# An Antibody on a Charged, Ridged Surface

The binder covers a patch of loops dotted with charge. On one side lie the target's basic residues K34, R54 and R74, with H33, H73, K51, C53 and D31 around them. On the other, R93 sits among the acids D71, D91 and D113, next to K89, the greasy L111, and the small G94 and G114. The target is a low-complexity protein from Cyanophyceae, and the binder is an antibody Fv.

Target sequence: MDAKEFLQIYRTGRKVFSNAALVGVDLQAIDLHKVDFSHALMSKANLANAKLCRANLTGADLSYANLNSADLHRANLRHANLKGADLRKADLRGADLRGANLSWANLQEALFDGAQMTNANLYNAKT

Starting design, heavy then light chain: VH: EVQLVESGGGLVKPGGSLRLSCAASGYIISKHSMHWVRQAPGKGLEWIGYIFALKDTIHYNEKFKTRFTISVDKAKNSAYLQMNSLRAEDTAVYYCTRANDKNDGFDYWGQGTLVTVSS VL: DIQMTQSPSSLSASVGDRVTITCRASEDIYNYLAWYQQKPGKVPKLLIYDASNLQTGVPSRFSGTGSGTDYTLTISSLQPEDVATYFCQQDYDYTRTFGQGTKLEIK

Binder residues carry the prefix H: or L:, and residues without a prefix belong to the target. Numbering runs sequentially along each chain and follows no antibody scheme. All the structures and binding effects described here were calculated; none was measured.

In the starting design, the light chain and the tip of CDR-H3 faced the basic side, with L:D50, L:D91, L:D93 and H:D104 all forming salt bridges there. CDR-H2 and H:D101 covered the side around R93 and L111.

## The third loops of both chains

Step 1 made the mutations L:D91→Y + L:Y94→W, both in CDR-L3. Predicted affinity was far lower, and the current lead stayed in place. L:D91 had formed a salt bridge with R74 and a backbone H-bond to R54, while L:Y94 had packed against H33, K51 and C53. The model found no reliable placement for the variant, so its contacts cannot be read. Replacing an acid beside two arginines with a neutral ring probably hurt.

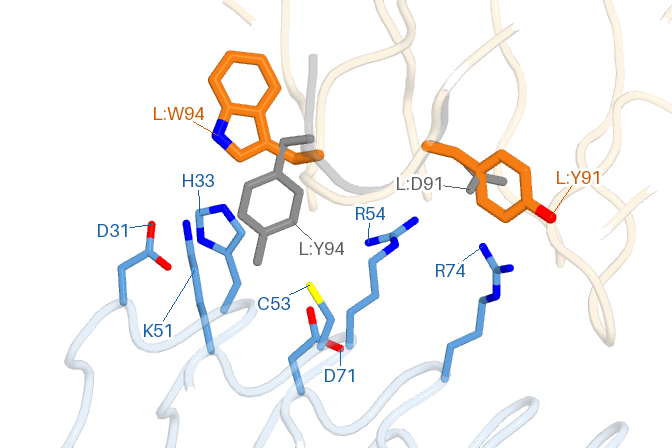
Close-up of L:D91→Y and L:Y94→W laid onto the earlier design's pose, with the old side chains gray, the new ones orange, and target residues including R54, R74, H33 and C53 blue. The close-ups each come from a single predicted structure, whose polar contacts are dashed; the text goes by what most predictions agree on, which may be fewer bonds.

Step 2 turned to CDR-H3 with H:K102→V + H:D104→Q. Predicted affinity was again far lower, and the mutations were dropped. H:K102 had packed on G114. H:D104 had done more, with salt bridges to R54 and R74, an H-bond to H73, and packing on H73 and R74. The variant's pose was too uncertain to compare, but glutamine has no charge to offer the two arginines, a likely part of the loss.

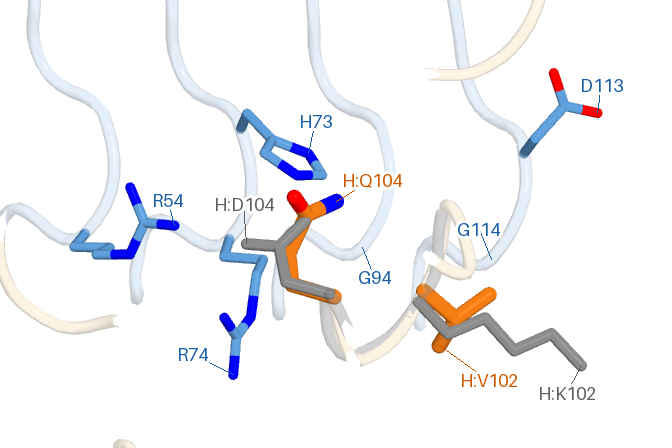
Close-up of H:K102→V and H:D104→Q laid onto the earlier design's pose, near R54, H73, R74 and G114.

Step 3 combined H:K31→Y in CDR-H1 + H:D101→Y in CDR-H3. Predicted affinity was far lower than the current lead's, which therefore did not change. H:K31 had made no steady contact with the target. H:D101 had packed on R93 and formed a salt bridge with it, though it also sat near D113, an acid like itself. No trustworthy pose emerged; the loss of the negative charge facing R93 may have mattered.

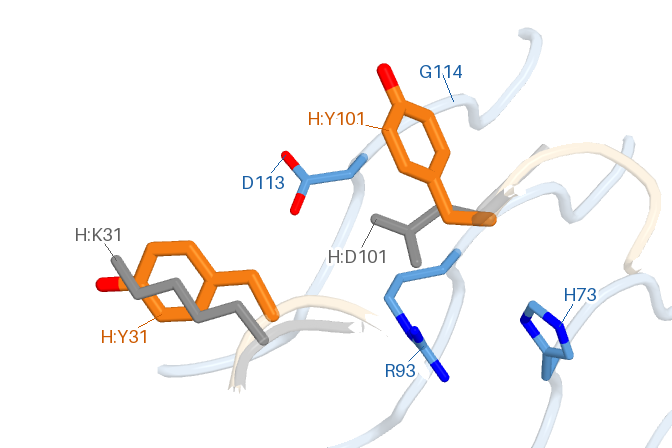
Close-up of H:K31→Y and H:D101→Y, near R93, D113 and G114.

Step 4 changed four positions: H:N103→L + L:D50→S + L:D91→Q + L:D93→G. Predicted affinity was far lower, and none of the four was kept. H:N103 had made a backbone H-bond to R74. L:D50 and L:D91 had each formed a salt bridge with R74, and L:D93 had paired with K34 and made an H-bond to H33. The new arrangement could not be modelled with confidence. Three acids facing a basic surface vanished together, which plausibly explains much of the drop, though not how it divides among them.

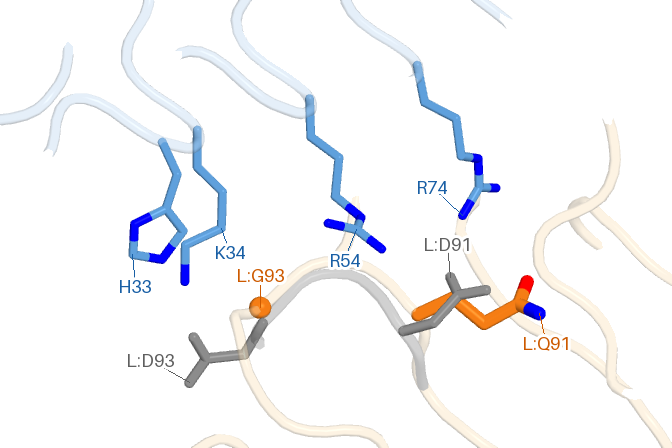
Close-up of L:D91→Q and L:D93→G laid onto the earlier design's pose, near H33, K34, R54 and R74.

## The second heavy-chain loop and its neighbors

Step 5 introduced H:F52→N + H:K55→R in CDR-H2. Predicted affinity was far lower, so the current lead remained. H:F52 had packed on R93 and L111; H:K55 had packed on L111 and used its side chain for an H-bond to the backbone of K89. The variant had no dependable pose. H:K55→R kept the positive charge, whereas H:F52→N swapped a large aromatic for a small polar group beside L111, a plausible weakness.

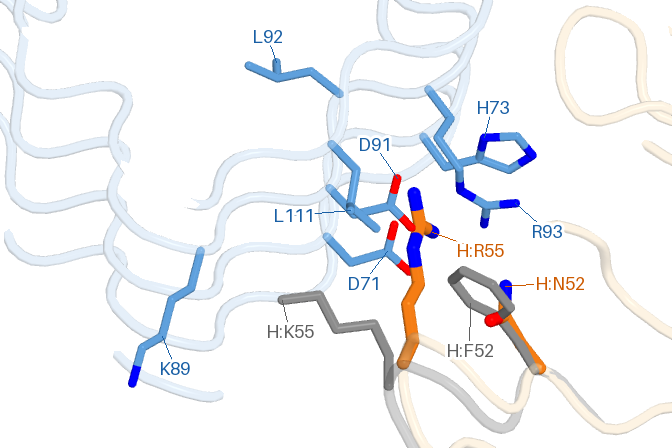
Close-up of H:F52→N and H:K55→R laid onto the earlier design's pose, near K89, R93 and L111.

Step 6 paired H:K102→R in CDR-H3 + L:R96→T in CDR-L3. Predicted affinity was higher, and both mutations entered the current lead. H:R102 still packed on G114 and now reached Q116 as well. L:R96 had sat near R54, a residue of the same charge; L:T96 made no steady contact. Elsewhere, H:D101 gained a backbone-to-backbone H-bond with G94, and L:Y94 gained packing and an H-bond at D31. Relief of the repulsion at R54 may have helped, but the two mutations were not separated.

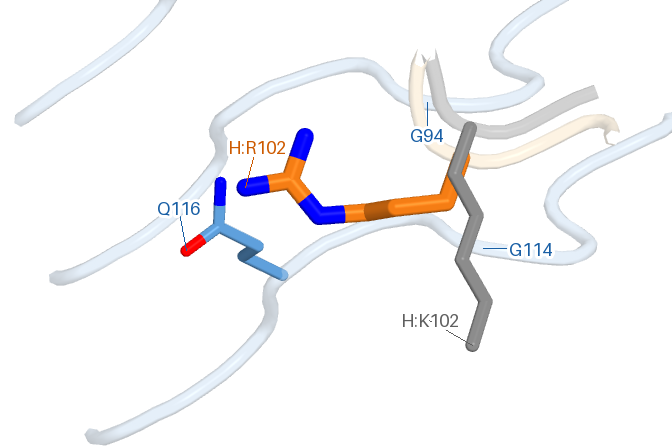
Close-up of H:K102→R, near G94, G114 and Q116.

Step 7 added H:T57→R in CDR-H2 + L:Y32→F in CDR-L1. Predicted affinity was higher once more, and the current lead took up both. H:T57 had made no steady contact, while H:R57 packed on D71 and D91 and formed salt bridges with both, despite lying near the like-charged R93. L:F32 kept the packing on R54 and R74 but lost the tyrosine's H-bond to the backbone of R74. The H-bond between H:D101 and G94 also disappeared. The new charge pairing with two acids probably outweighed these losses.

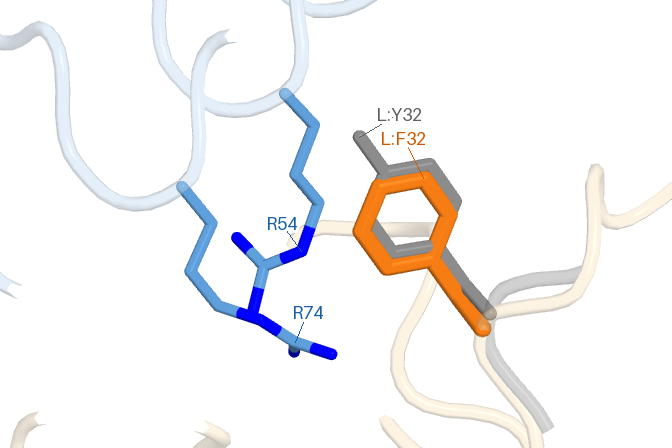
Close-up of L:Y32→F, near R54 and R74.

## Around the arginines R54, R74 and R93

Step 8 tried H:H32→Y in CDR-H1 + L:D91→N in CDR-L3. Predicted affinity was lower, and the current lead was unchanged. Neither H:H32 nor H:Y32 made steady contact. L:N91 kept an H-bond to R74 but lost the salt bridge there and the backbone H-bond to R54. H:D101 also lost its salt bridge with R93 and its packing on D113. Asparagine is close to aspartate in size but neutral, so the missing charge is a reasonable suspect.

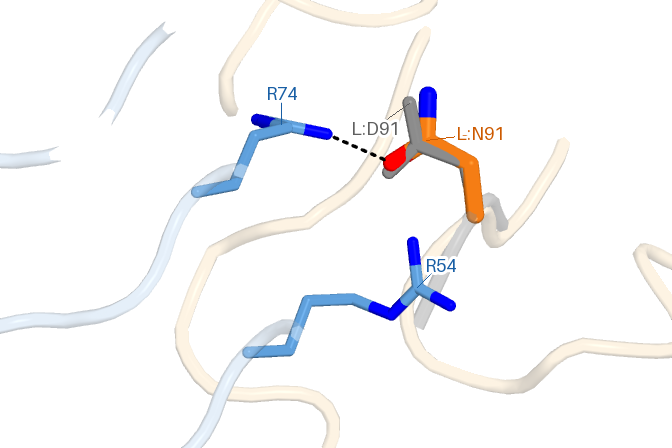
Close-up of L:D91→N, near R54 and R74.

Step 9 brought H:N103→H in CDR-H3 + L:Y92→W in CDR-L3. Predicted affinity was far lower, and neither mutation was retained. Yet H:H103 preserved the backbone H-bond to R74, and L:W92 kept the packing on K34 while adding packing on R54. The listed contacts do not explain the result.

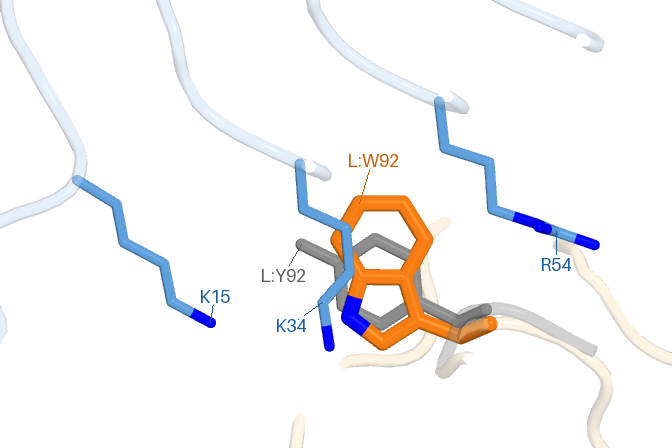
Close-up of L:Y92→W, near K34 and R54.

Step 10 joined H:S33→R in CDR-H1 + L:Y94→P in CDR-L3. Predicted affinity was far lower, leaving the current lead as it was. H:S33 had only grazed R93. L:Y94 had made an H-bond to D31 and packed on D31, H33 and C53. The variant's placement was unreliable. An added arginine close to R93 would bring like charges together, one possible cause.

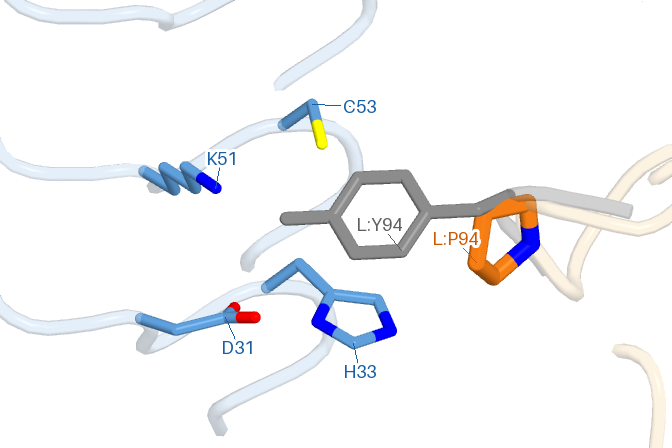
Close-up of L:Y94→P laid onto the earlier design's pose, near D31, H33 and C53.

Step 11 combined H:S33→D + H:R102→K + H:N103→D + L:Y30→R, spanning CDR-H1, CDR-H3 and CDR-L1. Predicted affinity was far lower, and all four were discarded. In the current lead, H:R102 packed on G114 and made an H-bond to its backbone, H:N103 held its backbone H-bond to R74, and L:Y30 had no steady contact. With no confident model of the variant and four changes at once, the cause stays open.

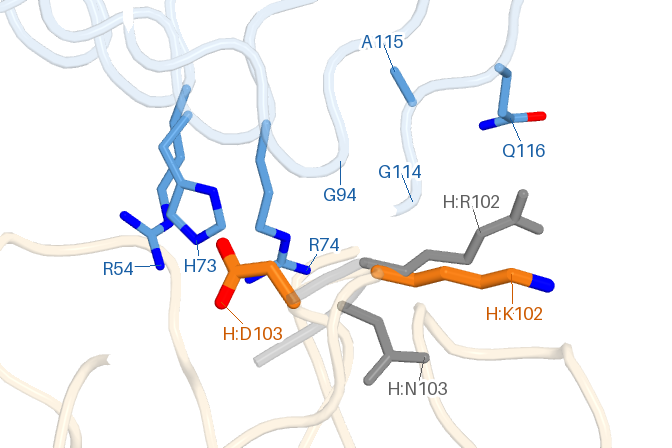
Close-up of H:R102→K and H:N103→D laid onto the earlier design's pose, near R74, G114 and Q116.

Step 12 put together H:R57→L in CDR-H2 + L:D91→E in CDR-L3. Predicted affinity was far lower, and the current lead held. H:R57 had bridged D71 and D91, and L:D91 had served R54 and R74 as before. The variant's pose could not be trusted. Leucine cannot form salt bridges with the two acids, which likely contributed; glutamate keeps its charge but is longer, and its share is unknown.

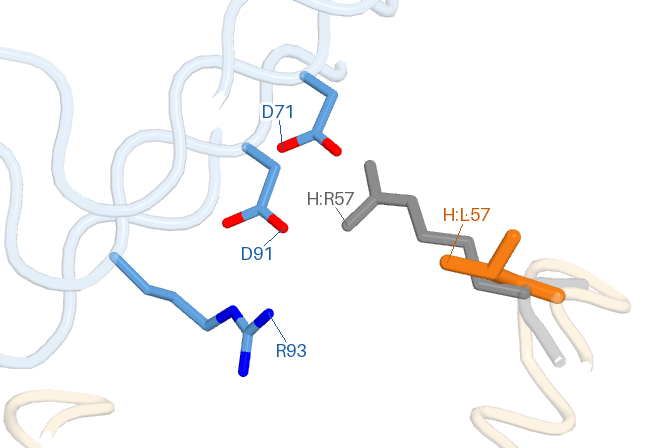
Close-up of H:R57→L laid onto the earlier design's pose, near D71, D91 and R93.

Step 13 made H:H32→Y + H:S33→D + H:D101→N + L:Y92→W. Predicted affinity was higher, and all four mutations joined the current lead. H:D33 formed a salt bridge with R93. H:N101 gave up its own salt bridge there but made H-bonds to R93 and D113, packed on both, and regained the backbone-to-backbone H-bond with G94. H:Y32 only brushed D113, and L:W92 packed on K34 and R54. A likely benefit is that the acid facing R93 moved to position 33, while the neutral H:N101 no longer repelled D113.

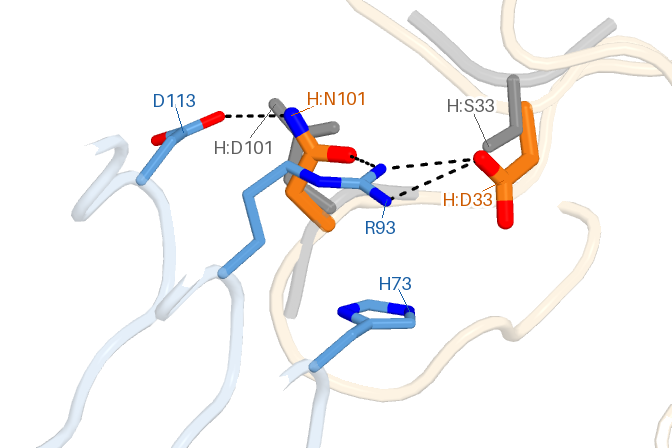
Close-up of H:S33→D and H:D101→N, near R93 and D113.

## Around K34, H73 and K89

Step 14 tested H:K55→W in CDR-H2 + L:D93→Q in CDR-L3. Predicted affinity was far lower, so neither was carried forward. H:W55 packed on K89 and L111 but lost the lysine's H-bond to the backbone of K89. L:Q93 packed on K34 without the former salt bridge, and the H-bond to H33 was gone. L:Y94 shifted from D31 toward K51 and D71, and H:D104 lost its packing on H73. The lost charge pairing at K34 may be part of the cost.

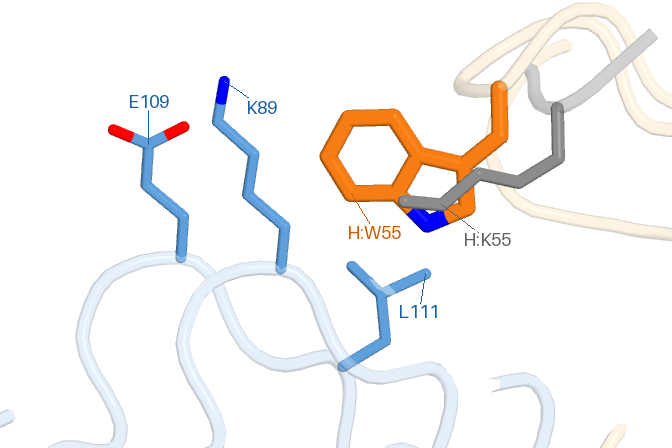
Close-up of H:K55→W, near K89 and L111.

Step 15 carried H:D104→G in CDR-H3 + L:D93→I in CDR-L3. Predicted affinity was lower, and the current lead stood. H:G104 merely touched R74, where H:D104 had bridged R54 and R74 and made an H-bond to H73. L:I93 packed on K34 but could not pair with it. H:N101 gained a backbone H-bond to H73, while L:Y94 lost its contacts with D31 and H:R57 its packing on D91. Removing two acids from the basic side probably cost more than the new H-bond returned.

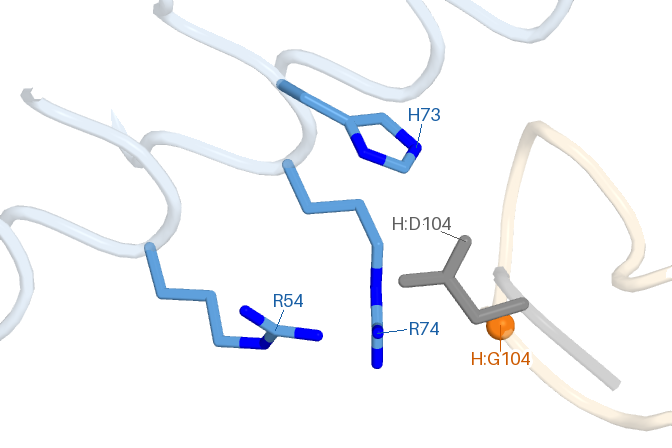
Close-up of H:D104→G, near R54, H73 and R74.

Step 16 applied H:R57→L in CDR-H2 + H:D104→T in CDR-H3. Predicted affinity was lower, and both mutations were set aside. H:L57 scarcely met D71, and H:T104 scarcely met R74. New backbone H-bonds from H:N100 to R74 and from H:N101 to H73, plus packing of H:K55 on L111, came with the loss of the L:D50 salt bridge with R74, the H:N101 bond with G94 and the L:Y94 H-bond to D31. Both replacements removed charge opposite its partner, a likely reason for the decline.

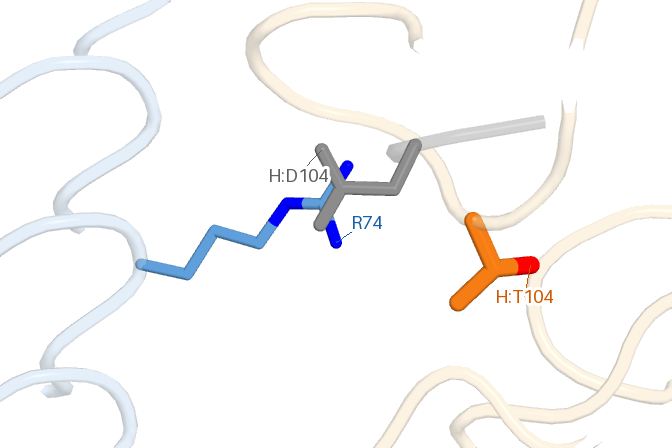
Close-up of H:D104→T, with the old binder laid onto the new pose, near R74.

The overall best design was the one from step 13, with predicted affinity far higher than the starting design's.

Final design, heavy then light chain: VH: EVQLVESGGGLVKPGGSLRLSCAASGYIISKYDMHWVRQAPGKGLEWIGYIFALKDRIHYNEKFKTRFTISVDKAKNSAYLQMNSLRAEDTAVYYCTRANNRNDGFDYWGQGTLVTVSS VL: DIQMTQSPSSLSASVGDRVTITCRASEDIYNFLAWYQQKPGKVPKLLIYDASNLQTGVPSRFSGTGSGTDYTLTISSLQPEDVATYFCQQDWDYTTTFGQGTKLEIK

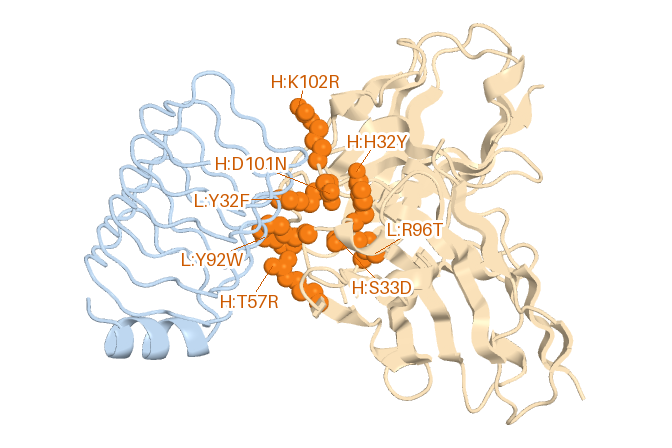
The whole final complex, with the target pale blue, the binder pale orange, and the side chains that differ from the start shown as orange spheres.

## What this target wants from a binder

The predictions favor acids facing K34, R54 and R74. Every replacement tried at H:D104, L:D91 and L:D93 accompanied lower predicted affinity, as did the single one at L:D50. Even glutamate at L:91 fared badly, so length may matter as well as charge. All these changes came in combinations, so no single position's share is known.

Around R93, the favored pattern is an acid at H:33 with a neutral, polar asparagine at H:101 beside D113. H:D33 also appeared in a losing combination, so its surroundings seem to count. Arginine at H:57 suits D71 and D91, and leucine there lost twice. H:F52 and H:K55 are best left alone, as is L:Y94, whose replacements by tryptophan and proline both came with large losses.

Arginine at H:102, threonine at L:96 and phenylalanine at L:32 all belong to the best design, though none was tested alone. Tryptophan at L:92 appeared in both a losing and a winning combination, so it is compatible rather than proven helpful. H:N103 is safest kept, since all three replacements accompanied large losses. Above all, the predictions advise against stripping acids from the basic side or placing positive charge against R54 or R93 without an acid nearby to pay for it.